# Side-chain swaps in a nanobody against a methyl-accepting chemotaxis protein

A helical surface crowded with charges poses a chemical problem: a binder must pull water away from acidic and basic side chains, offer them suitable partners, and cover the small nonpolar patches between them. The target here, a methyl-accepting chemotaxis protein from Acidimicrobiia (possibly a single domain of it), presented such a surface to a nanobody. All structures and binding outcomes below were predicted by computation, and none was measured.

Target sequence: MQTPEARCSELSSMAATVDDLMRRVSGMAEESAGTDDDRVATGTRGSVSVSQELYETERSLAEAARRLITVSDALRR

Starting nanobody: EVQLVESGGGVVQPGGSLRLSCVASRISISSHLMAWYRQTPGNQRDWLATISSVGVTDYADSVKGRFTVSRDNAKNTVYLQMNSLRPEDTALYYCRDFGTNYWGQGTLVTVSS

Folding the sequences together gives this model.
Amino acid sequence: MQTPEARCSELSSMAATVDDLMRRVSGMAEESAGTDDDRVATGTRGSVSVSQELYETERSLAEAARRLITVSDALRR
Amino acid sequence: EVQLVESGGGVVQPGGSLRLSCVASRISISSHLMAWYRQTPGNQRDWLATISSVGVTDYADSVKGRFTVSRDNAKNTVYLQMNSLRPEDTALYYCRDFGTNYWGQGTLVTVSS
């Protein structure tokens, strides 16, 4: 098991990585929003909005980053 | 080399407002997750607010509705607008760059009459 300092540093780095993913997801959502290609058929006779799903993904990533920071801060003692 | 410099701290009466700035040098922070913390003597640094590289913000319950974090990437700067200040907001305020895991030196905010 890593030391508390090593775990704190790794979790902080993971938060930064999650932020990189948020930026990539946000960019794809923005490119798709408002285009004719935004709505994509699924194999179940439905469809999804690409931008809508990616914005929801961005929200989930933001919460994950917050939780990583919380644990990282708790270990920084 | 790489530095984060906080400014805008000072003495203010309860109910007052202050705007803190965090300017980065020798690196671009435009693609970085940034945060504000504060520290009182004898205590650990407390997380206050986070702003993602895409502008998504989050706040600790203790400051939600009173503090607003923002960024101006053209100026390589992050801000903390603090409104409705209370004596318990008296602290040394730090910004943090998760991209480099670097902290600033802090700016002192004192809220007293």

Residues are numbered sequentially along each chain, without an antibody numbering scheme. In the starting model, the binder's CDR1 and CDR2 loops lay over target D19, M22 and R23, while CDR3 and the framework reached target S12, R66, I69, D73, R76 and R77. Each trial made swaps in the working design, the best binder predicted up to that point, and was compared with it.

## 1. S31->E, L33->Y and V54->K

Together, these CDR1 and CDR2 swaps gave a far poorer predicted binder. Originally, binder S31 met target R23, L33 lay against target A15 and D19, and V54 against target M22 and R23. The variant could not be placed reliably. Two new charges and a bulky ring arrived at once, so none could be blamed individually.

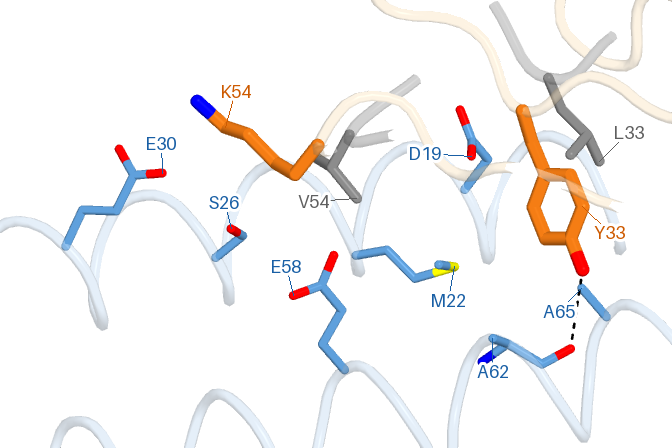
L33->Y and V54->K near target D19, M22 and E58, with old side chains in gray, new ones in orange and target residues in blue. Only one of the repeated predictions is pictured each time, with dashes for its possible hydrogen bonds; a bond that most other predictions lack is treated as absent in the text.

## 2. S31->Q

This CDR1 swap made the nanobody more likely to bind, by the model. Like serine, glutamine rested against target R23 and kept a backbone hydrogen bond to it, so the contacts did not explain the gain. Q31 entered the working design.

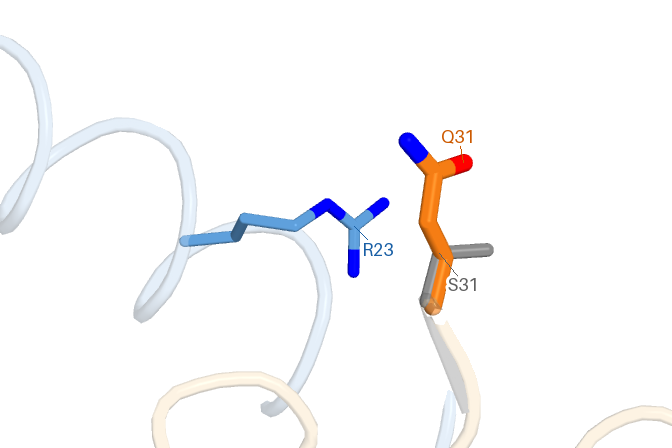
S31->Q beside target R23.

## 3. S53->D

With aspartate at this CDR2 position, the nanobody was a much poorer predicted binder. Binder S53 had hydrogen-bonded to both target D19 and R23, with an additional backbone bond to D19. The variant had no dependable binding mode. A carboxylate could suit the arginine, but it probably repelled D19 and could not donate a hydrogen bond as the hydroxyl could.

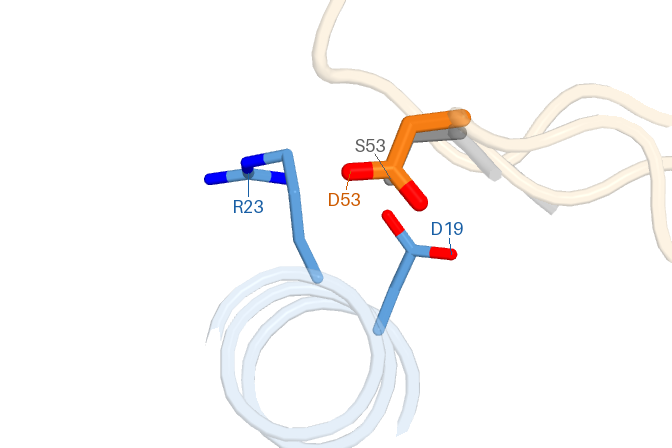
S53->D laid onto the earlier design's pose, with target D19 and R23.

## 4. H32->D, S53->E and V54->Y

The model rated this variant far less likely to bind and found no convincing placement for it. Binder H32, in CDR1, had only grazed target D19, while S53 had bonded to it and V54 had covered target M22 and R23. Two more acids near D19 may have been repulsive, though the larger tyrosine could also have interfered.

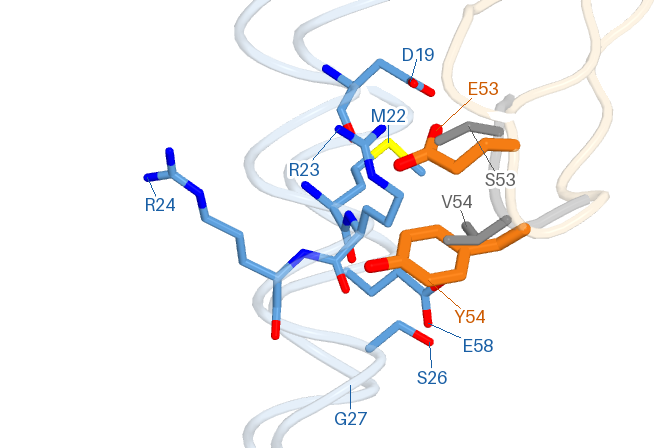
V54->Y and S53->E laid onto the earlier design's pose, near target D19, M22 and R23.

## 5. Q31->S, S52->V and G99->K

The combination was a poorer predicted binder. In CDR3, binder K99 formed a salt bridge with target D20, where glycine had made no steady contact, and V52 touched target M22 as serine had. However, S31 retained only marginal contact with target D19 and R23. Binder S53 lost its hydrogen bond to R23, despite gaining one to the D19 backbone, and V56 left M22. These losses may have outweighed the new ion pair.

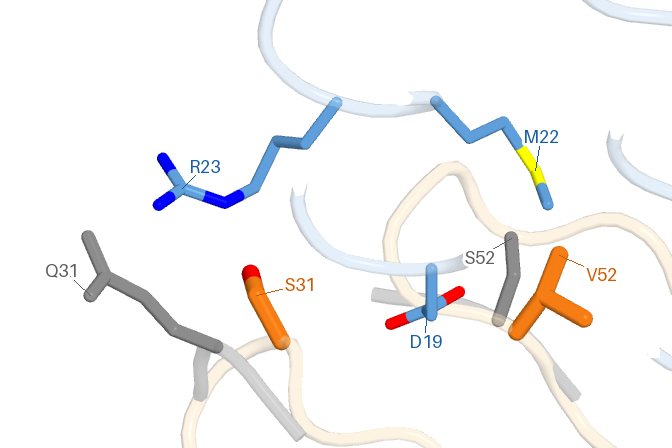
Q31->S and S52->V with target D19, M22 and R23.

## 6. L33->I, T50->S and S53->N

Although chemically conservative, these swaps left the nanobody much less likely to bind, by the model. Binder T50, in CDR2, had merely brushed target I69, whereas L33 and S53 both engaged target D19. The resulting complex was too uncertain to interpret. Altered shape around D19 was a plausible cause, but no swap was isolated.

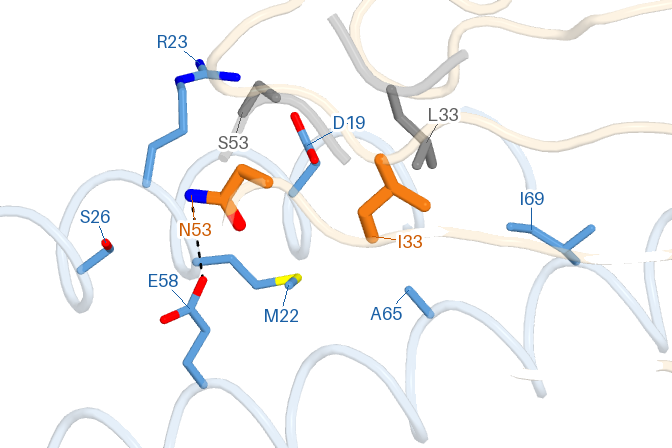
L33->I and S53->N near target D19, M22, R23 and I69.

## 7. D58->T

Threonine at this CDR2 position gave an equally good predicted binder, or nearly so. The salt bridge from binder D58 to target R66 became a simple packing contact, and binder V56 gained contact with target E58. The ion pair therefore seemed dispensable. The working design kept D58.

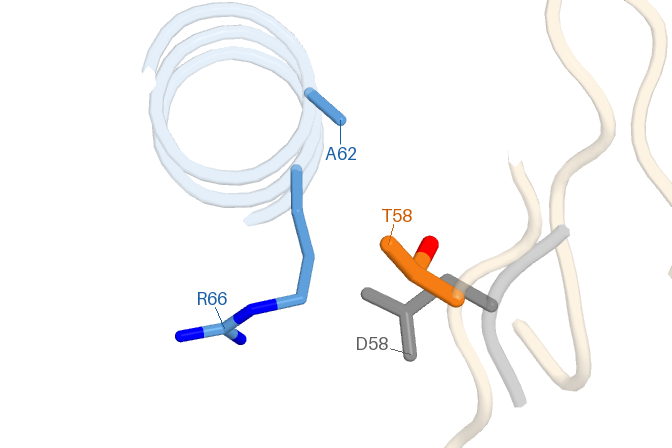
D58->T beside target A62 and R66.

## 8. L33->T

This single swap produced a far poorer predicted binder. Leucine had fitted against target A15 and D19, and with threonine the model no longer settled on a complex. The shorter, more polar side chain probably could not fill the same space.

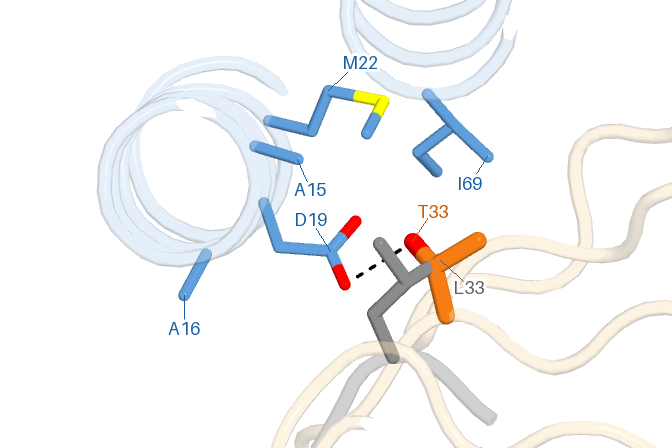
L33->T with target A15, A16, D19, M22 and I69.

## 9. Y59->F

By the model, this CDR2 variant was about as likely to bind as the working design. Either ring only skimmed target R66, suggesting that the tyrosine hydroxyl contributed little. The swap was not retained.

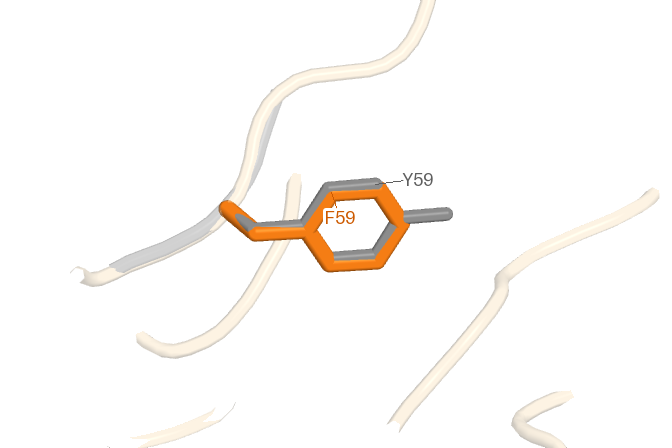
Y59->F, with no target residue close enough to be drawn.

## 10. L33->Y

Tested alone, tyrosine made the nanobody far less likely to bind, by the model. No credible arrangement replaced the fit of leucine against target A15 and D19. This swap was thus enough to account for trial 1. With both a smaller and a larger residue disfavored, the position appeared to need leucine's size and shape.

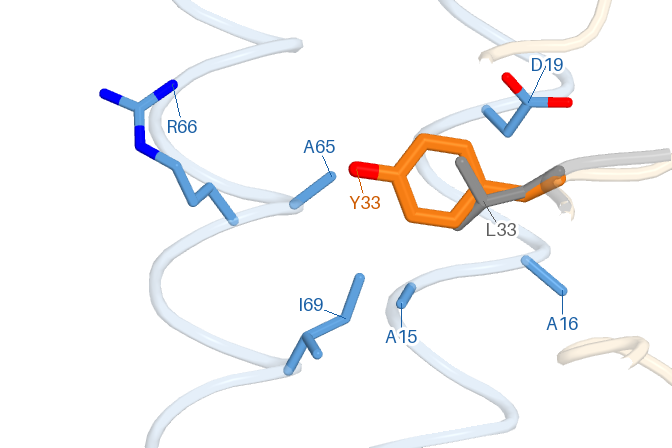
L33->Y near target A15, D19 and I69.

## 11. S53->Y

The variant was a much poorer predicted binder. Serine had bridged target D19 and R23, and tyrosine left the docking unresolved despite also carrying a hydroxyl. Charge alone therefore could not explain this position. Every replacement tried was larger than serine, suggesting that a short hydrogen-bonding side chain was needed.

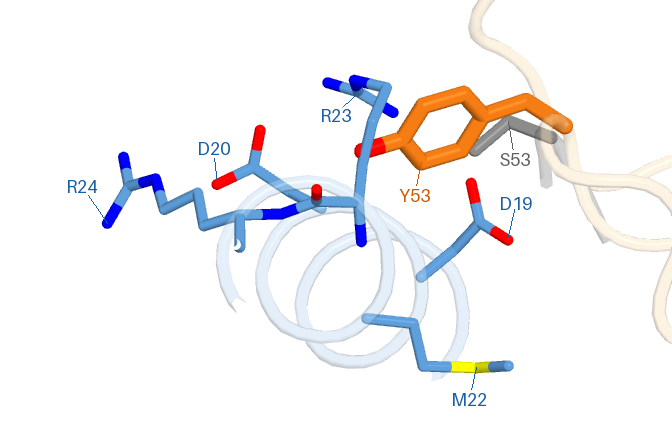
S53->Y laid onto the earlier design's pose, near target D19, D20 and R23.

## 12. V54->T

The swap yielded a better predicted binder. Threonine preserved valine's contacts with target M22 and R23, reached target S26, and hydrogen-bonded to target E58. Elsewhere, binder S53 settled against R23 and binder R96 gained a hydrogen bond to target S12. Threonine resembles valine in shape, so it probably satisfied the nearby acid without disturbing the fit. T54 was carried forward.

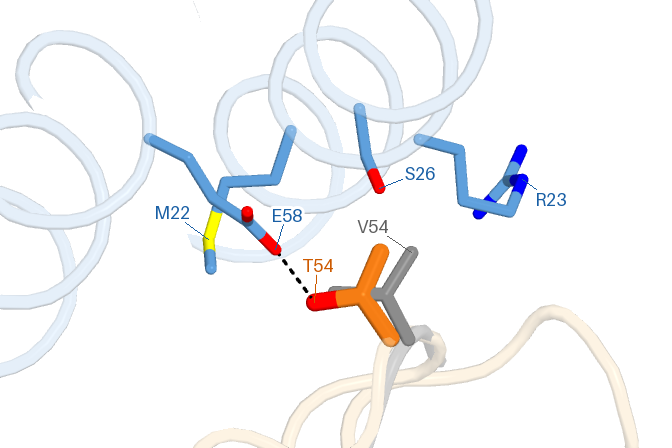
V54->T with target M22, R23, S26 and E58.

## 13. H32->S

Serine here made a predicted binder of about the same quality. It stayed at the fringe of target D19, as histidine had, and the bond from binder R96 to target S12 disappeared at no evident cost. H32 remained in the working design.

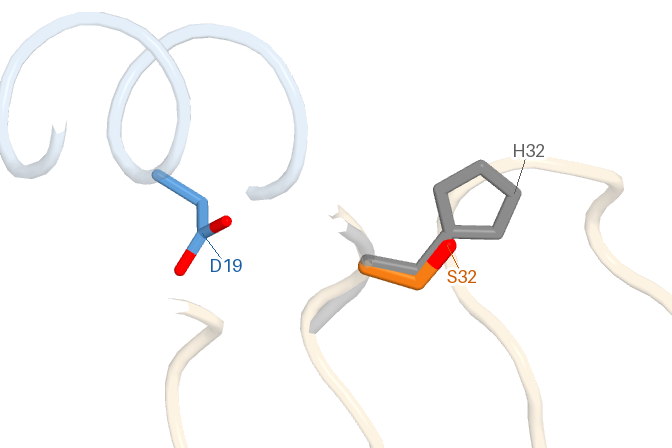
H32->S beside target D19.

## 14. T50->S, D58->T and G99->K

With these swaps the nanobody was more likely to bind, by the model. Binder K99 again paired with target D20, although it also approached the like-charged target R23. T58 gave up the salt bridge to target R66, and S50 stayed peripheral to target I69. Binder W47 gained contact with I69, while R96 lost its bond to target S12.

The new ion pair was a plausible contributor, since D58->T alone had changed little, but lysine was never tested separately. All three swaps joined the working design.

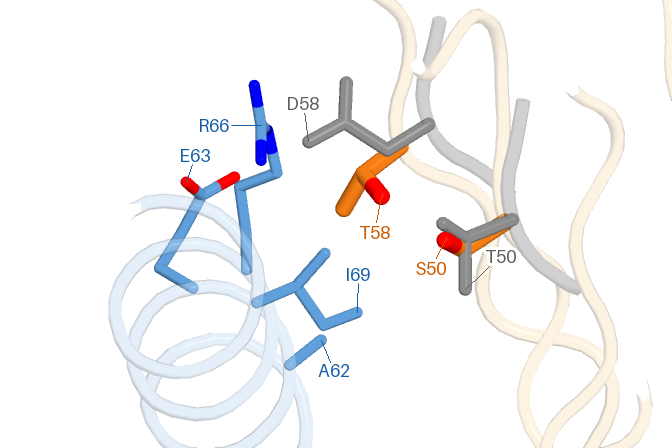
D58->T and T50->S near target A62, R66 and I69.

## 15. T54->L, V56->T and F98->Y

This set gave a far poorer predicted binder. Binder L54 still touched target M22, R23, S26 and E58 but could not hydrogen-bond to the acid. T56 largely withdrew from target M22, E58 and A62, which valine had covered, and binder S52 also lost M22. In CDR3, Y98 kept phenylalanine's contacts with target S12 and I69. The missing bond and looser cover over M22 may both have mattered, and a cost from tyrosine could not be excluded.

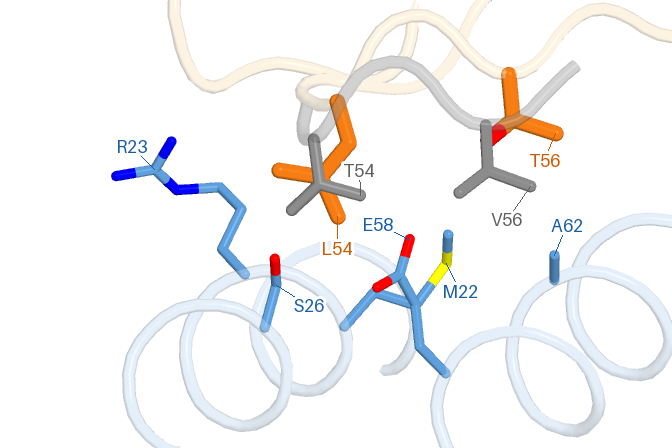
T54->L and V56->T with target M22, R23, S26, E58 and A62.

## 16. Q31->N

The shorter amide left the nanobody roughly as likely to bind, by the model. Asparagine kept both the packing against target R23 and the backbone hydrogen bond, so either amide appeared suitable. Q31 stayed.

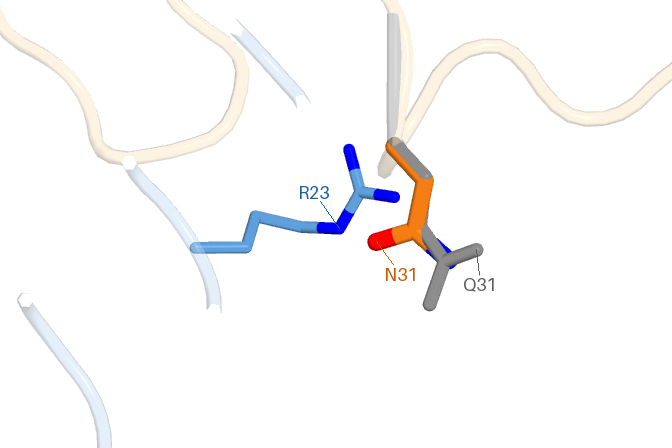
Q31->N beside target R23.

## 17. F98->W

Tryptophan made the design a much poorer predicted binder. It retained phenylalanine's contacts with target S12 and I69 and added target S72, but binder L33 lost contact with target A15. The larger ring may have nudged the binder out of its close fit.

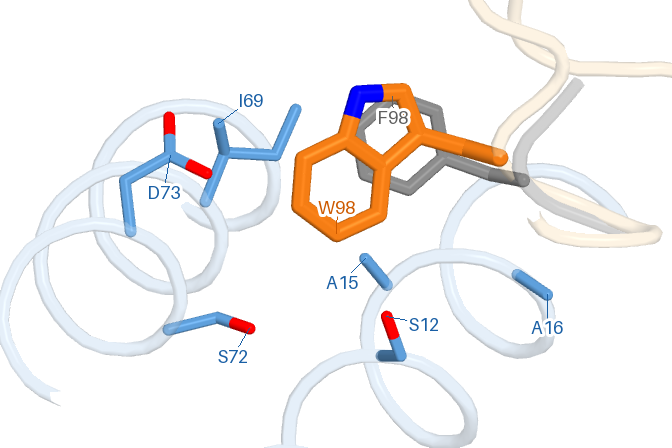
F98->W near target S12, A15, I69 and S72.

## 18. H32->Y

The model judged this variant far less likely to bind. Tyrosine, like histidine, had only slight contact with target D19. Binder F98 lost target S12, while R96 regained its hydrogen bond to S12 and T58 met target A62. These small shifts did not explain so large a drop. Because serine was tolerated, added bulk was a possible cause.

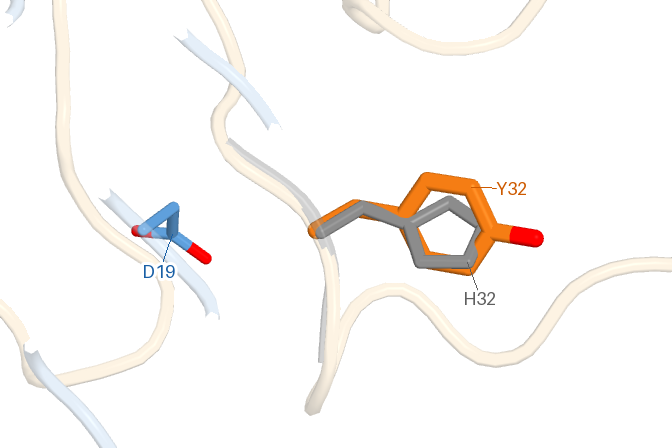
H32->Y beside target D19.

## What the predictions favor at this site

The best design was that of trial 14, carrying S31->Q, T50->S, V54->T, D58->T and G99->K. It was a far better predicted binder than the starting nanobody, with a confidently modelled interface.

Final nanobody: EVQLVESGGGVVQPGGSLRLSCVASRISISQHLMAWYRQTPGNQRDWLASISSTGVTTYADSVKGRFTVSRDNAKNTVYLQMNSLRPEDTALYYCRDFKTNYWGQGTLVTVSS

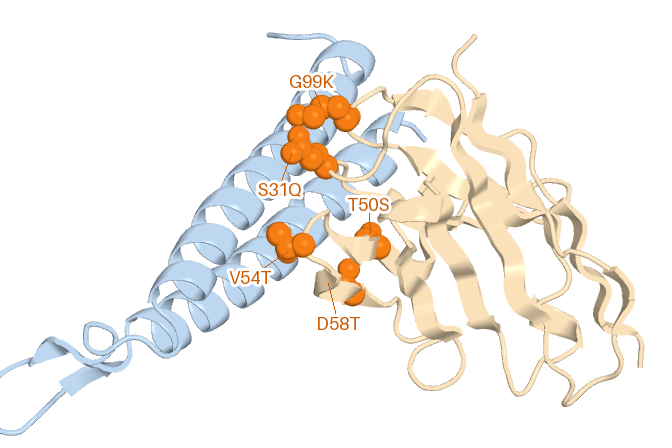
The final complex, with the target in pale blue, the binder in pale orange and side chains that differ from the start as orange spheres.

The predictions favored a close fit around target D19, M22 and R23. This meant leucine at binder position 33 against target A15 and D19, serine at 53 bridging D19 and R23, and an amide at 31 alongside R23. Threonine at 54 combined cover over M22 with a hydrogen bond to target E58, and phenylalanine at 98 suited target S12 and I69.

Binder V56 over target M22 and K99 opposite target D20 belonged to the favored design, though neither was tested alone. Binder Y37 and R96 bonded to target D73, and W47, W103 and Q44 met target R66, R76 and R77, respectively, but these positions were never varied. Binder positions 58 and 59 tolerated the swaps tried.

The changes to avoid, according to the models, were acidic or bulky residues at binder position 53, smaller polar or aromatic residues at 33, and larger rings at 32 or 98. Overall, the predictions favored polar groups that found a partner while preserving the existing fit.